The starting design was an 81-residue minibinder that laid its second and third helices against a mostly helical patch of a carrier domain-containing protein from Corynebacterium.

Target sequence: MELSQRLDLSALKLDDAPSDPTANTEDASTFAQLTHLVERVTGEDTEGLDRETTLDGAGVASLDRIELAVRIEQELGVPIDEDTYRQHSTLGELCAYIEGHEDYKGA

Starting binder: QSFIYHMSPAEFYDFLENDYYKTLGLEDLLVFYRVHMRYISIMEENGEDSETFRFYRRKKKEVREYAERVFAEDAARAAKQ

In silico complex, binder last:
């Protein structure tokens, strides 16, 4: 499995632009991973979101919640359903639920 | 329990290709969207670059736009009542 090496080959060889090979070098905390998924789902920057932001406040509509649940399960290993969202209405609460879940795999 | 969870991959592909998701009620339609996203996510993780994967990605926009319209119509009916 060497798909990332093909991307590095095209980007790293040239020193003429800010390289993107370190875009994900920041340690992805669960919260950072969650907000990244939210951004991928909504198409909106997650700048300014914090742990007290609700899913509604982050712009995660009902269809977005479905896609977000799929992404969380696929990438972080934690099943998400409507009861999960109902019981954990802020990003911080959802993040804590994910972190404490026995199936949580981390990045 | 939605019948969509029991579809084989071939059955799901046919359902998507023939737009049969447009015959679903809202609850089943949302399950269909979830399963569609699940297939896309699995194929992405596997590094798949196939005609099936490209088709599923292209259809994502169509299915989402339809589901948004159905959801908005349902919400408008609820607010009117």
């Amino acid at each position: 499995m060497e798909l990332s090496q093909r991307l590095d080959l095209s980007a790293l060889k040239l020193d003429d632009a800010p390289s993107d090979p370190t875009a994900n070098t920041e340690d992805a905390s669960t919260f950072a991973q969650l907000t990244h998924l939210v951004e991928r789902v909504t198409g909106e920057d997650t700048e300014g979101l914090d742990r007290e932001t609700t899913l509604d406040g982050a712009g995660v509509a009902s269809l977005d919640r479905i896609e977000l649940a799929v992404r969380i399960e696929q990438e972080l290993g934690v099943p998400i359903d409507e009861d999960t969202y109902r019981q954990h209405s802020t990003l911080g609460e959802l993040c804590a639920y994910i972190e404490g879940h026995e199936d949580y795999k981390g990045a | 329990q939605s019948f969509i969870y029991h579809m084989s991959p071939a059955e799901f592909y046919d359902f998507l290709e023939n737009d049969y998701y447009k015959t679903l009620g809202l609850e089943d339609l949302l399950v269909f969207y979830r399963v569609h996203m699940r297939y896309i996510s699995i194929m992405e993780e596997n590094g798949e670059d196939s005609e099936t994967f490209r088709f599923y990605r292209r259809k994502k926009k169509e299915v989402r736009e339809y589901a948004e319209r159905v959801f908005a119509e349902d919400a408008a009916r609820a607010a009117k009542q």

All structures and outcomes here were computed, and none was measured. On binder helix 2, L30, Y33, R34 and M37 covered the target's I66, E67 and V70, while S41 and E45 met target Q74. Helix 3 rested on target S62 and L63. Each round tested a variant of the best design so far, the incumbent.

Round 1 made the swap E44R, at a binder glutamate that formed salt bridges with target R40 and R71. The modelled interface deteriorated sharply. The binder shifted and R44 found no lasting partner, probably because a positive side chain was repelled by the arginines that had attracted the glutamate.

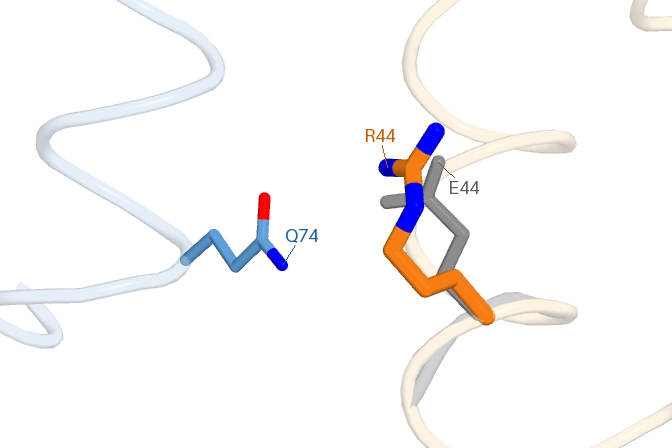
E44R near target Q74, with the old side chain gray, the new one orange and target residues blue. Here and below, any dashes link polar atoms that lie close in one sampled model; the discussion ignores those that don't recur across predictions.

Round 2 tried A67R on helix 3, where the alanine sat against target L63. Predicted binding was far worse, and the binder could not be placed reliably. A long, charged side chain likely did not fit where a methyl group had met the leucine.

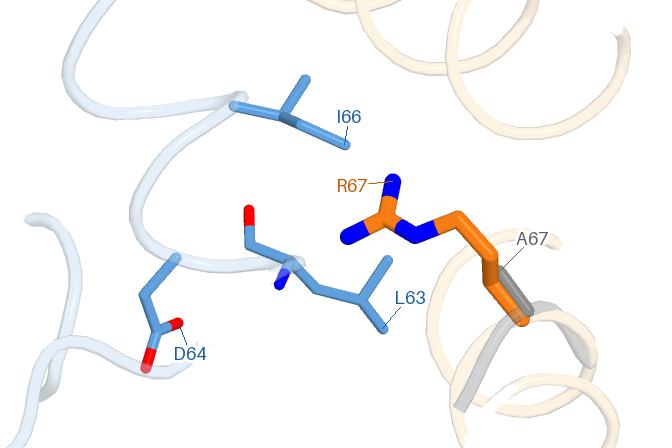
A67R with target L63, D64 and I66.

Round 3 combined L30Y, E44R and E68N. Binder L30 had touched target I66, E44 had paired with target R40 and R71, and E68 had leaned on target L63. The variant was predicted to bind far worse. No trustworthy arrangement emerged; E44R, already damaging alone, could have been enough to explain that.

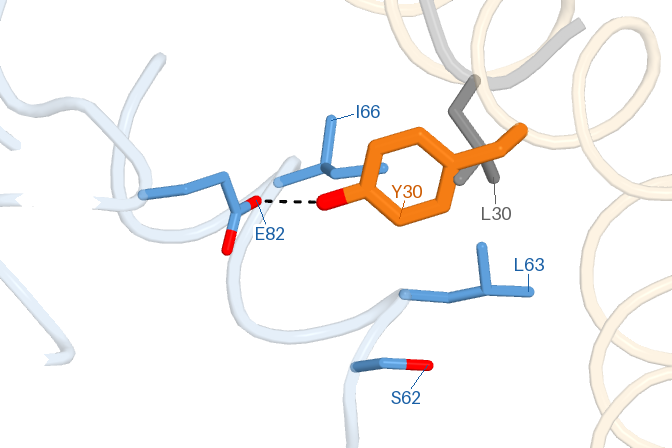
L30Y with target S62, L63, I66 and E82.

In round 2's neighbouring helix, round 4 introduced Y33I, replacing a tyrosine that lay against target I66 and hydrogen-bonded to target E67. The modelled interface deteriorated. Isoleucine still reached I66 but could not make the hydrogen bond, and binder L30 lost its own contact with I66. The tyrosine's reach and hydroxyl both may have mattered.

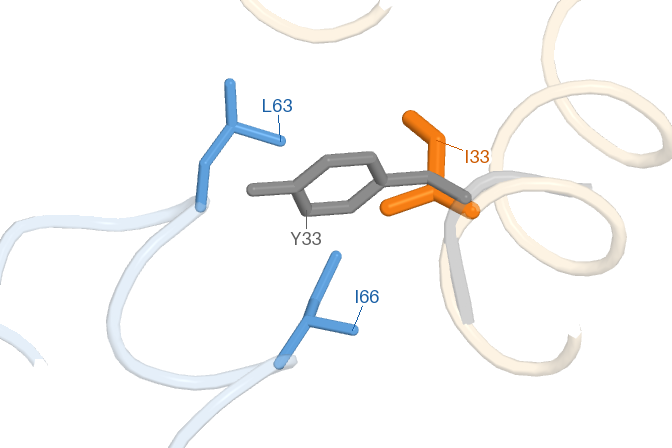
Y33I with target L63 and I66.

Round 5 used E44Y to put a neutral ring in place of the partner of target R40 and R71. Predicted binding fell steeply. The binder moved, and the tyrosine settled against L12 in a target loop. Together with E44R, this suggested that the position needed its negative charge.

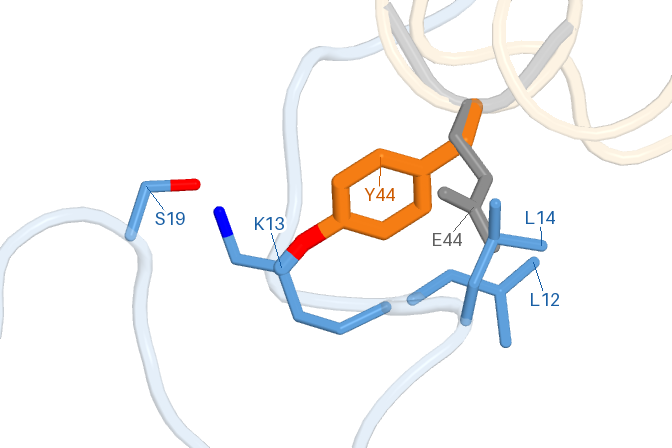
E44Y with target L12, K13, L14 and S19.

Round 6 brought together Y33H, S41Y and I42N. Binder Y33 had contacted target I66 and E67, while S41 touched target Q74 and I42 only grazed it. The combination was predicted to bind worse. H33 lay against target L63 and I66, Y41 met target V70 and R71 and took over the hydrogen bond to E67, and N42 hydrogen-bonded to Q74. Binder R38 also paired with target E73. These added contacts did not explain the decline, and no single swap could be blamed.

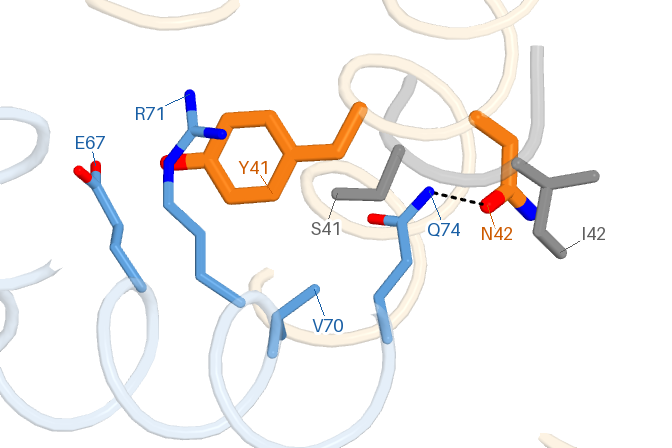
S41Y and I42N with target E67, V70, R71 and Q74.

Round 7 tested S41W, at the small serine beside target Q74. The modelled interface deteriorated badly, leaving the binder's placement uncertain. The indole was probably too bulky for the gap between the helices.

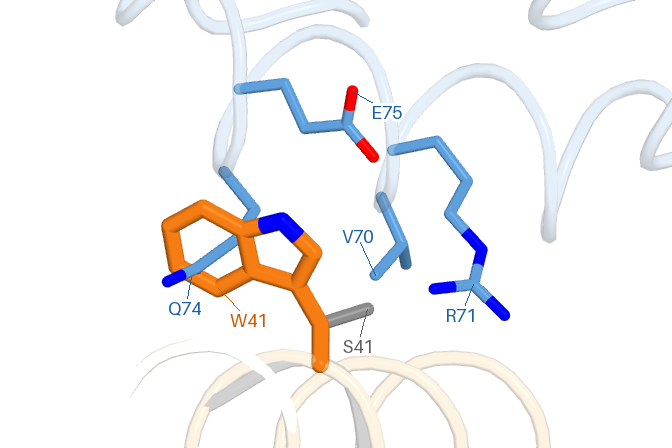
S41W with target V70, R71, Q74 and E75.

In round 8, S41M gave that same neighbour of target Q74 a flexible side chain. Predicted binding worsened. Methionine reached target V70, R71 and Q74, and binder R38 paired with target E73, but the binder shifted and its E44 lost the salt bridge to R71. Making room for a long side chain may have cost more than the packing returned.

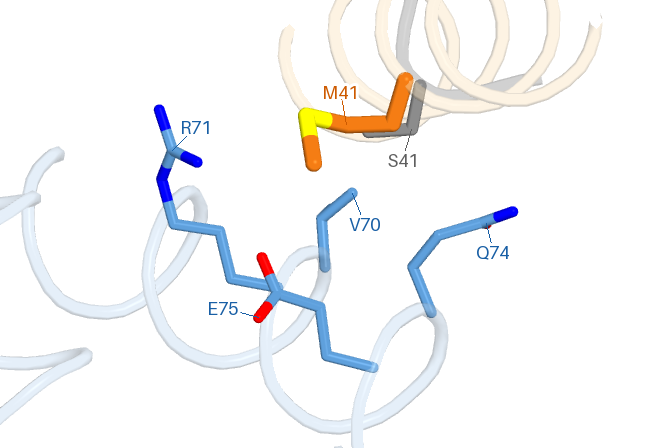
S41M with target V70, R71, Q74 and E75.

Round 9 made R34W, where the binder's arginine lay across target I66 and V70. This variant was expected to bind far worse. It had no dependable bound position, perhaps because a wide, rigid ring could not follow the surface as a flexible chain did.

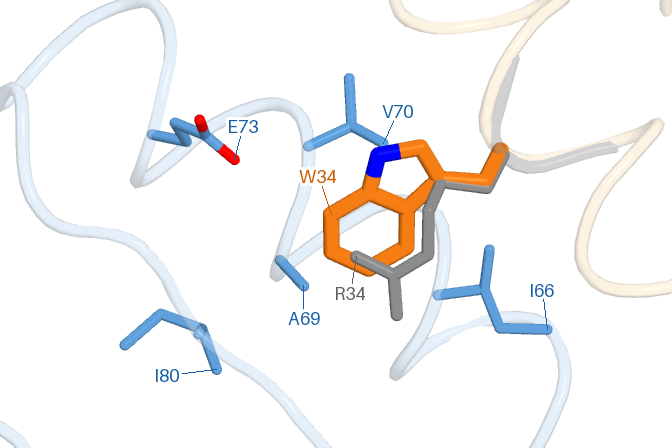
R34W with target I66, A69, V70, E73 and I80.

Round 10 tried R64M, removing a helix 3 arginine that touched target L63 and formed salt bridges with target D64 and E67. Predicted binding was about the same, and the incumbent stayed. The binder shifted and methionine made no persistent contact, so the contacts left this tolerance unexplained.

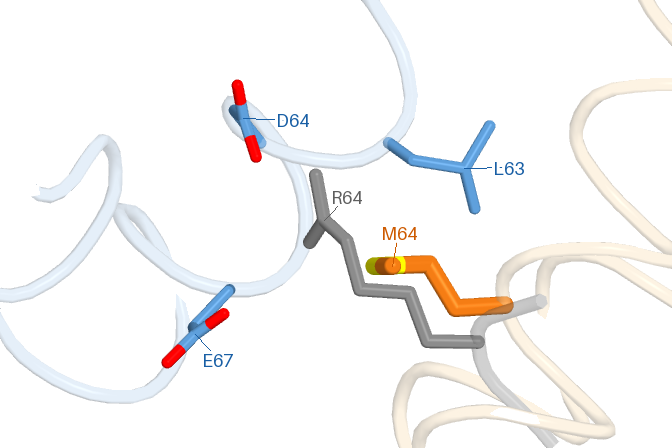
R64M with target L63, D64 and E67.

Round 11 introduced E45M, at a glutamate hydrogen-bonded to target Q74. The modelled interface improved, and this variant became the incumbent. Methionine lay along target Q74 and E75. It plausibly helped both by adding packing and by removing a negative charge near the acidic E75.

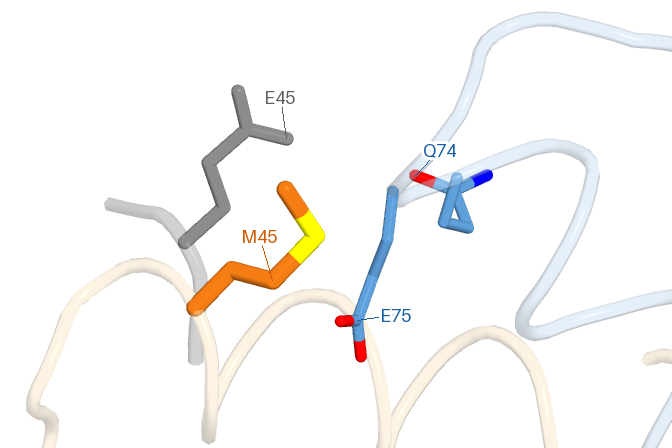
E45M with target Q74 and E75.

Round 12 added R57L, at a helix 3 position with no regular target partner. Predicted binding hardly changed, and the swap was not kept. Although the binder shifted, leucine also stayed out of contact, consistent with a site outside the interface.

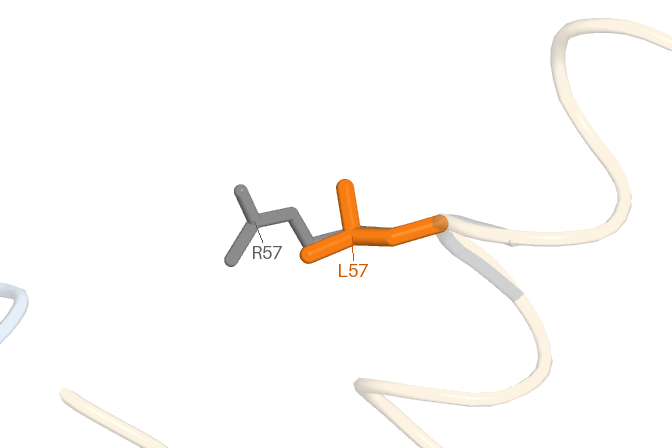
R57L, with no target residue close enough to be drawn.

Round 13 tested F71E, where the incumbent's phenylalanine only brushed target S62. The variant was predicted to bind better and became the incumbent. Glutamate hydrogen-bonded to S62, and in the adjusted pose binder R34 gained a hydrogen bond to the backbone of target I80. The serine's hydroxyl apparently suited a polar partner better than a hydrophobic ring.

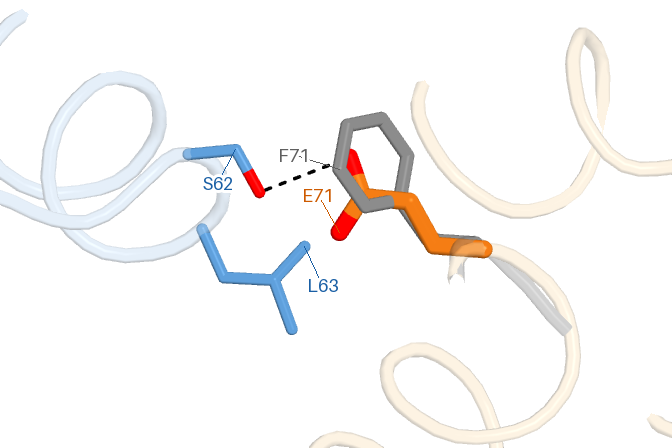
F71E with target S62 and L63.

Round 14 made R34F. By then the arginine touched target I66, paired with target E73 and reached the backbone of target I80. The modelled interface deteriorated. Phenylalanine covered target I66 and V70 without either polar link, and as the binder moved, its M37 left target E67 and its E44 parted from target R71. As with tryptophan, a ring here seemed to unseat helix 2.

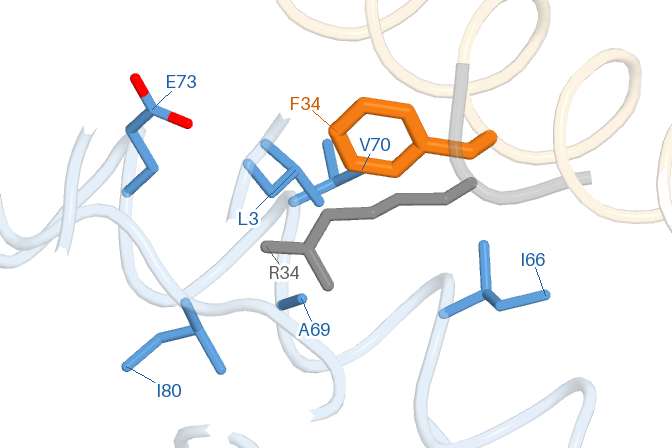
R34F with target residues including I66, V70, E73 and I80.

In round 15, E71D shortened the binder side chain that hydrogen-bonded to target S62. Predicted binding was worse. Aspartate scarcely reached the serine, the pose changed, and binder A67 came away from target L63. Since the charge was unchanged, length was the likely cause.

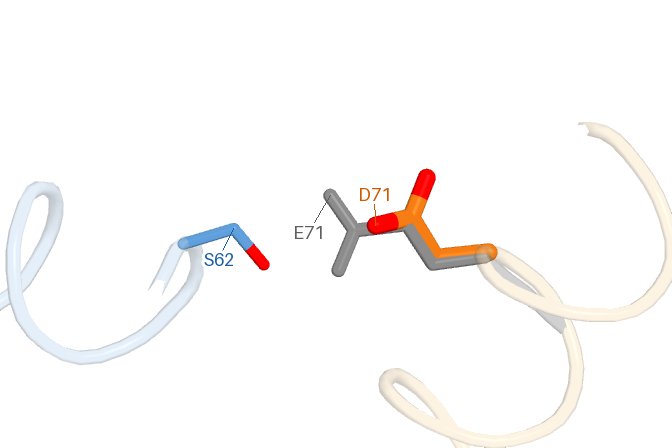
E71D with target S62.

Round 16 combined R34E, S41V and K80A. Binder R34 had engaged target I66, E73 and I80, S41 had skimmed target V70, R71 and Q74, and K80 had no stable contact. The modelled interface improved, and all three swaps entered the incumbent. E34 kept only the I66 contact, V41 nestled against the residues that serine had skimmed, and A80 stayed free, while binder R38 gained packing on target V70. Compact valine may have filled a space too tight for larger residues, but no swap was tested alone.

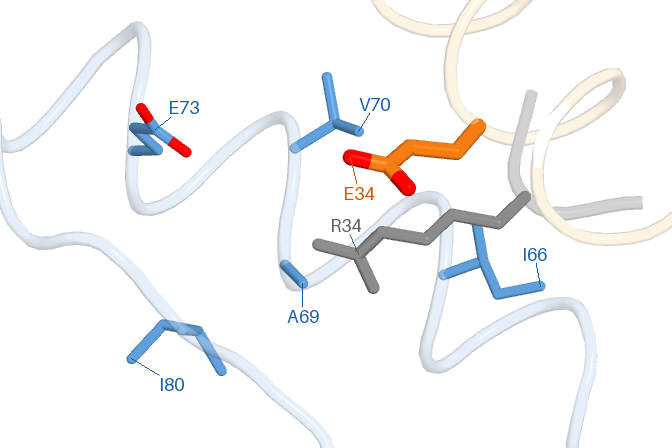
R34E with target I66, A69, V70, E73 and I80.

Round 17 tried L30F, at a leucine resting on target I66. The modelled interface was essentially no better or worse, so leucine stayed. The binder shifted and the ring touched target L63 as well as I66, suggesting room for a larger residue but little to gain from it.

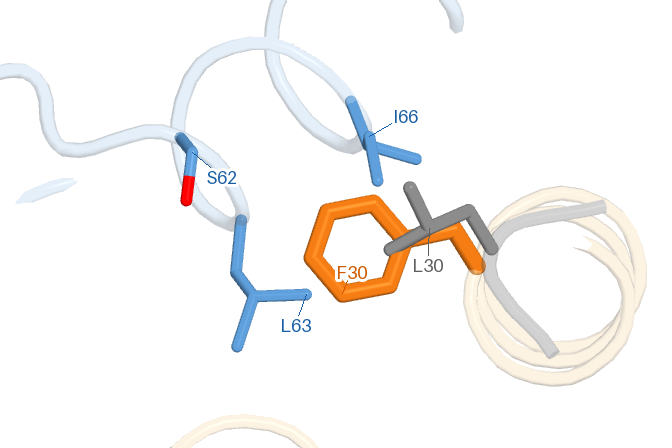
L30F with target S62, L63 and I66.

The best design was the round 16 variant, carrying R34E, S41V, E45M, F71E and K80A. It was predicted to bind far better than the start, and its interface was modelled with confidence.

Best binder: QSFIYHMSPAEFYDFLENDYYKTLGLEDLLVFYEVHMRYIVIMEMNGEDSETFRFYRRKKKEVREYAERVEAEDAARAAAQ

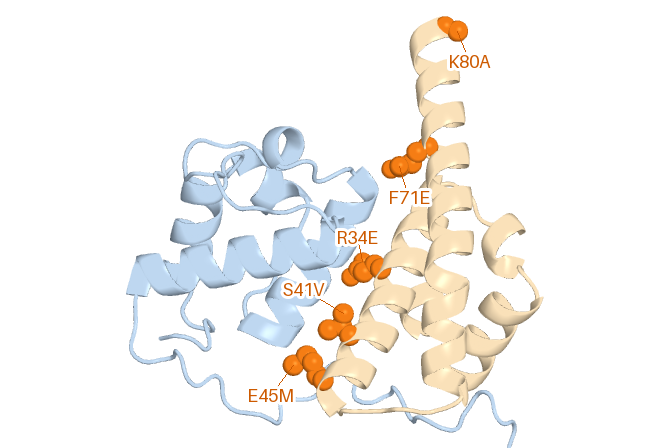
The final complex, with the target pale blue, the binder pale orange and side chains that differ from the start as orange spheres.

Against this target, the predictions favored close cover of its hydrophobic L63, I66 and V70, supplied by binder L30, Y33, M37, a small A67 and a compact V41, though valine was tested only in combination. Around that core, they favored an acidic binder E44 facing target R71, a nonpolar M45 along target Q74 and E75, and a glutamate at binder position 71, long enough to reach target S62. Binder R38, K60 and R64 paired with target E73, E67 and D64 respectively, although R64 appeared replaceable. The predictions disfavored aromatic rings at binder position 34, large side chains at 41, arginine at 67, isoleucine at 33 and loss of the negative charge at 44.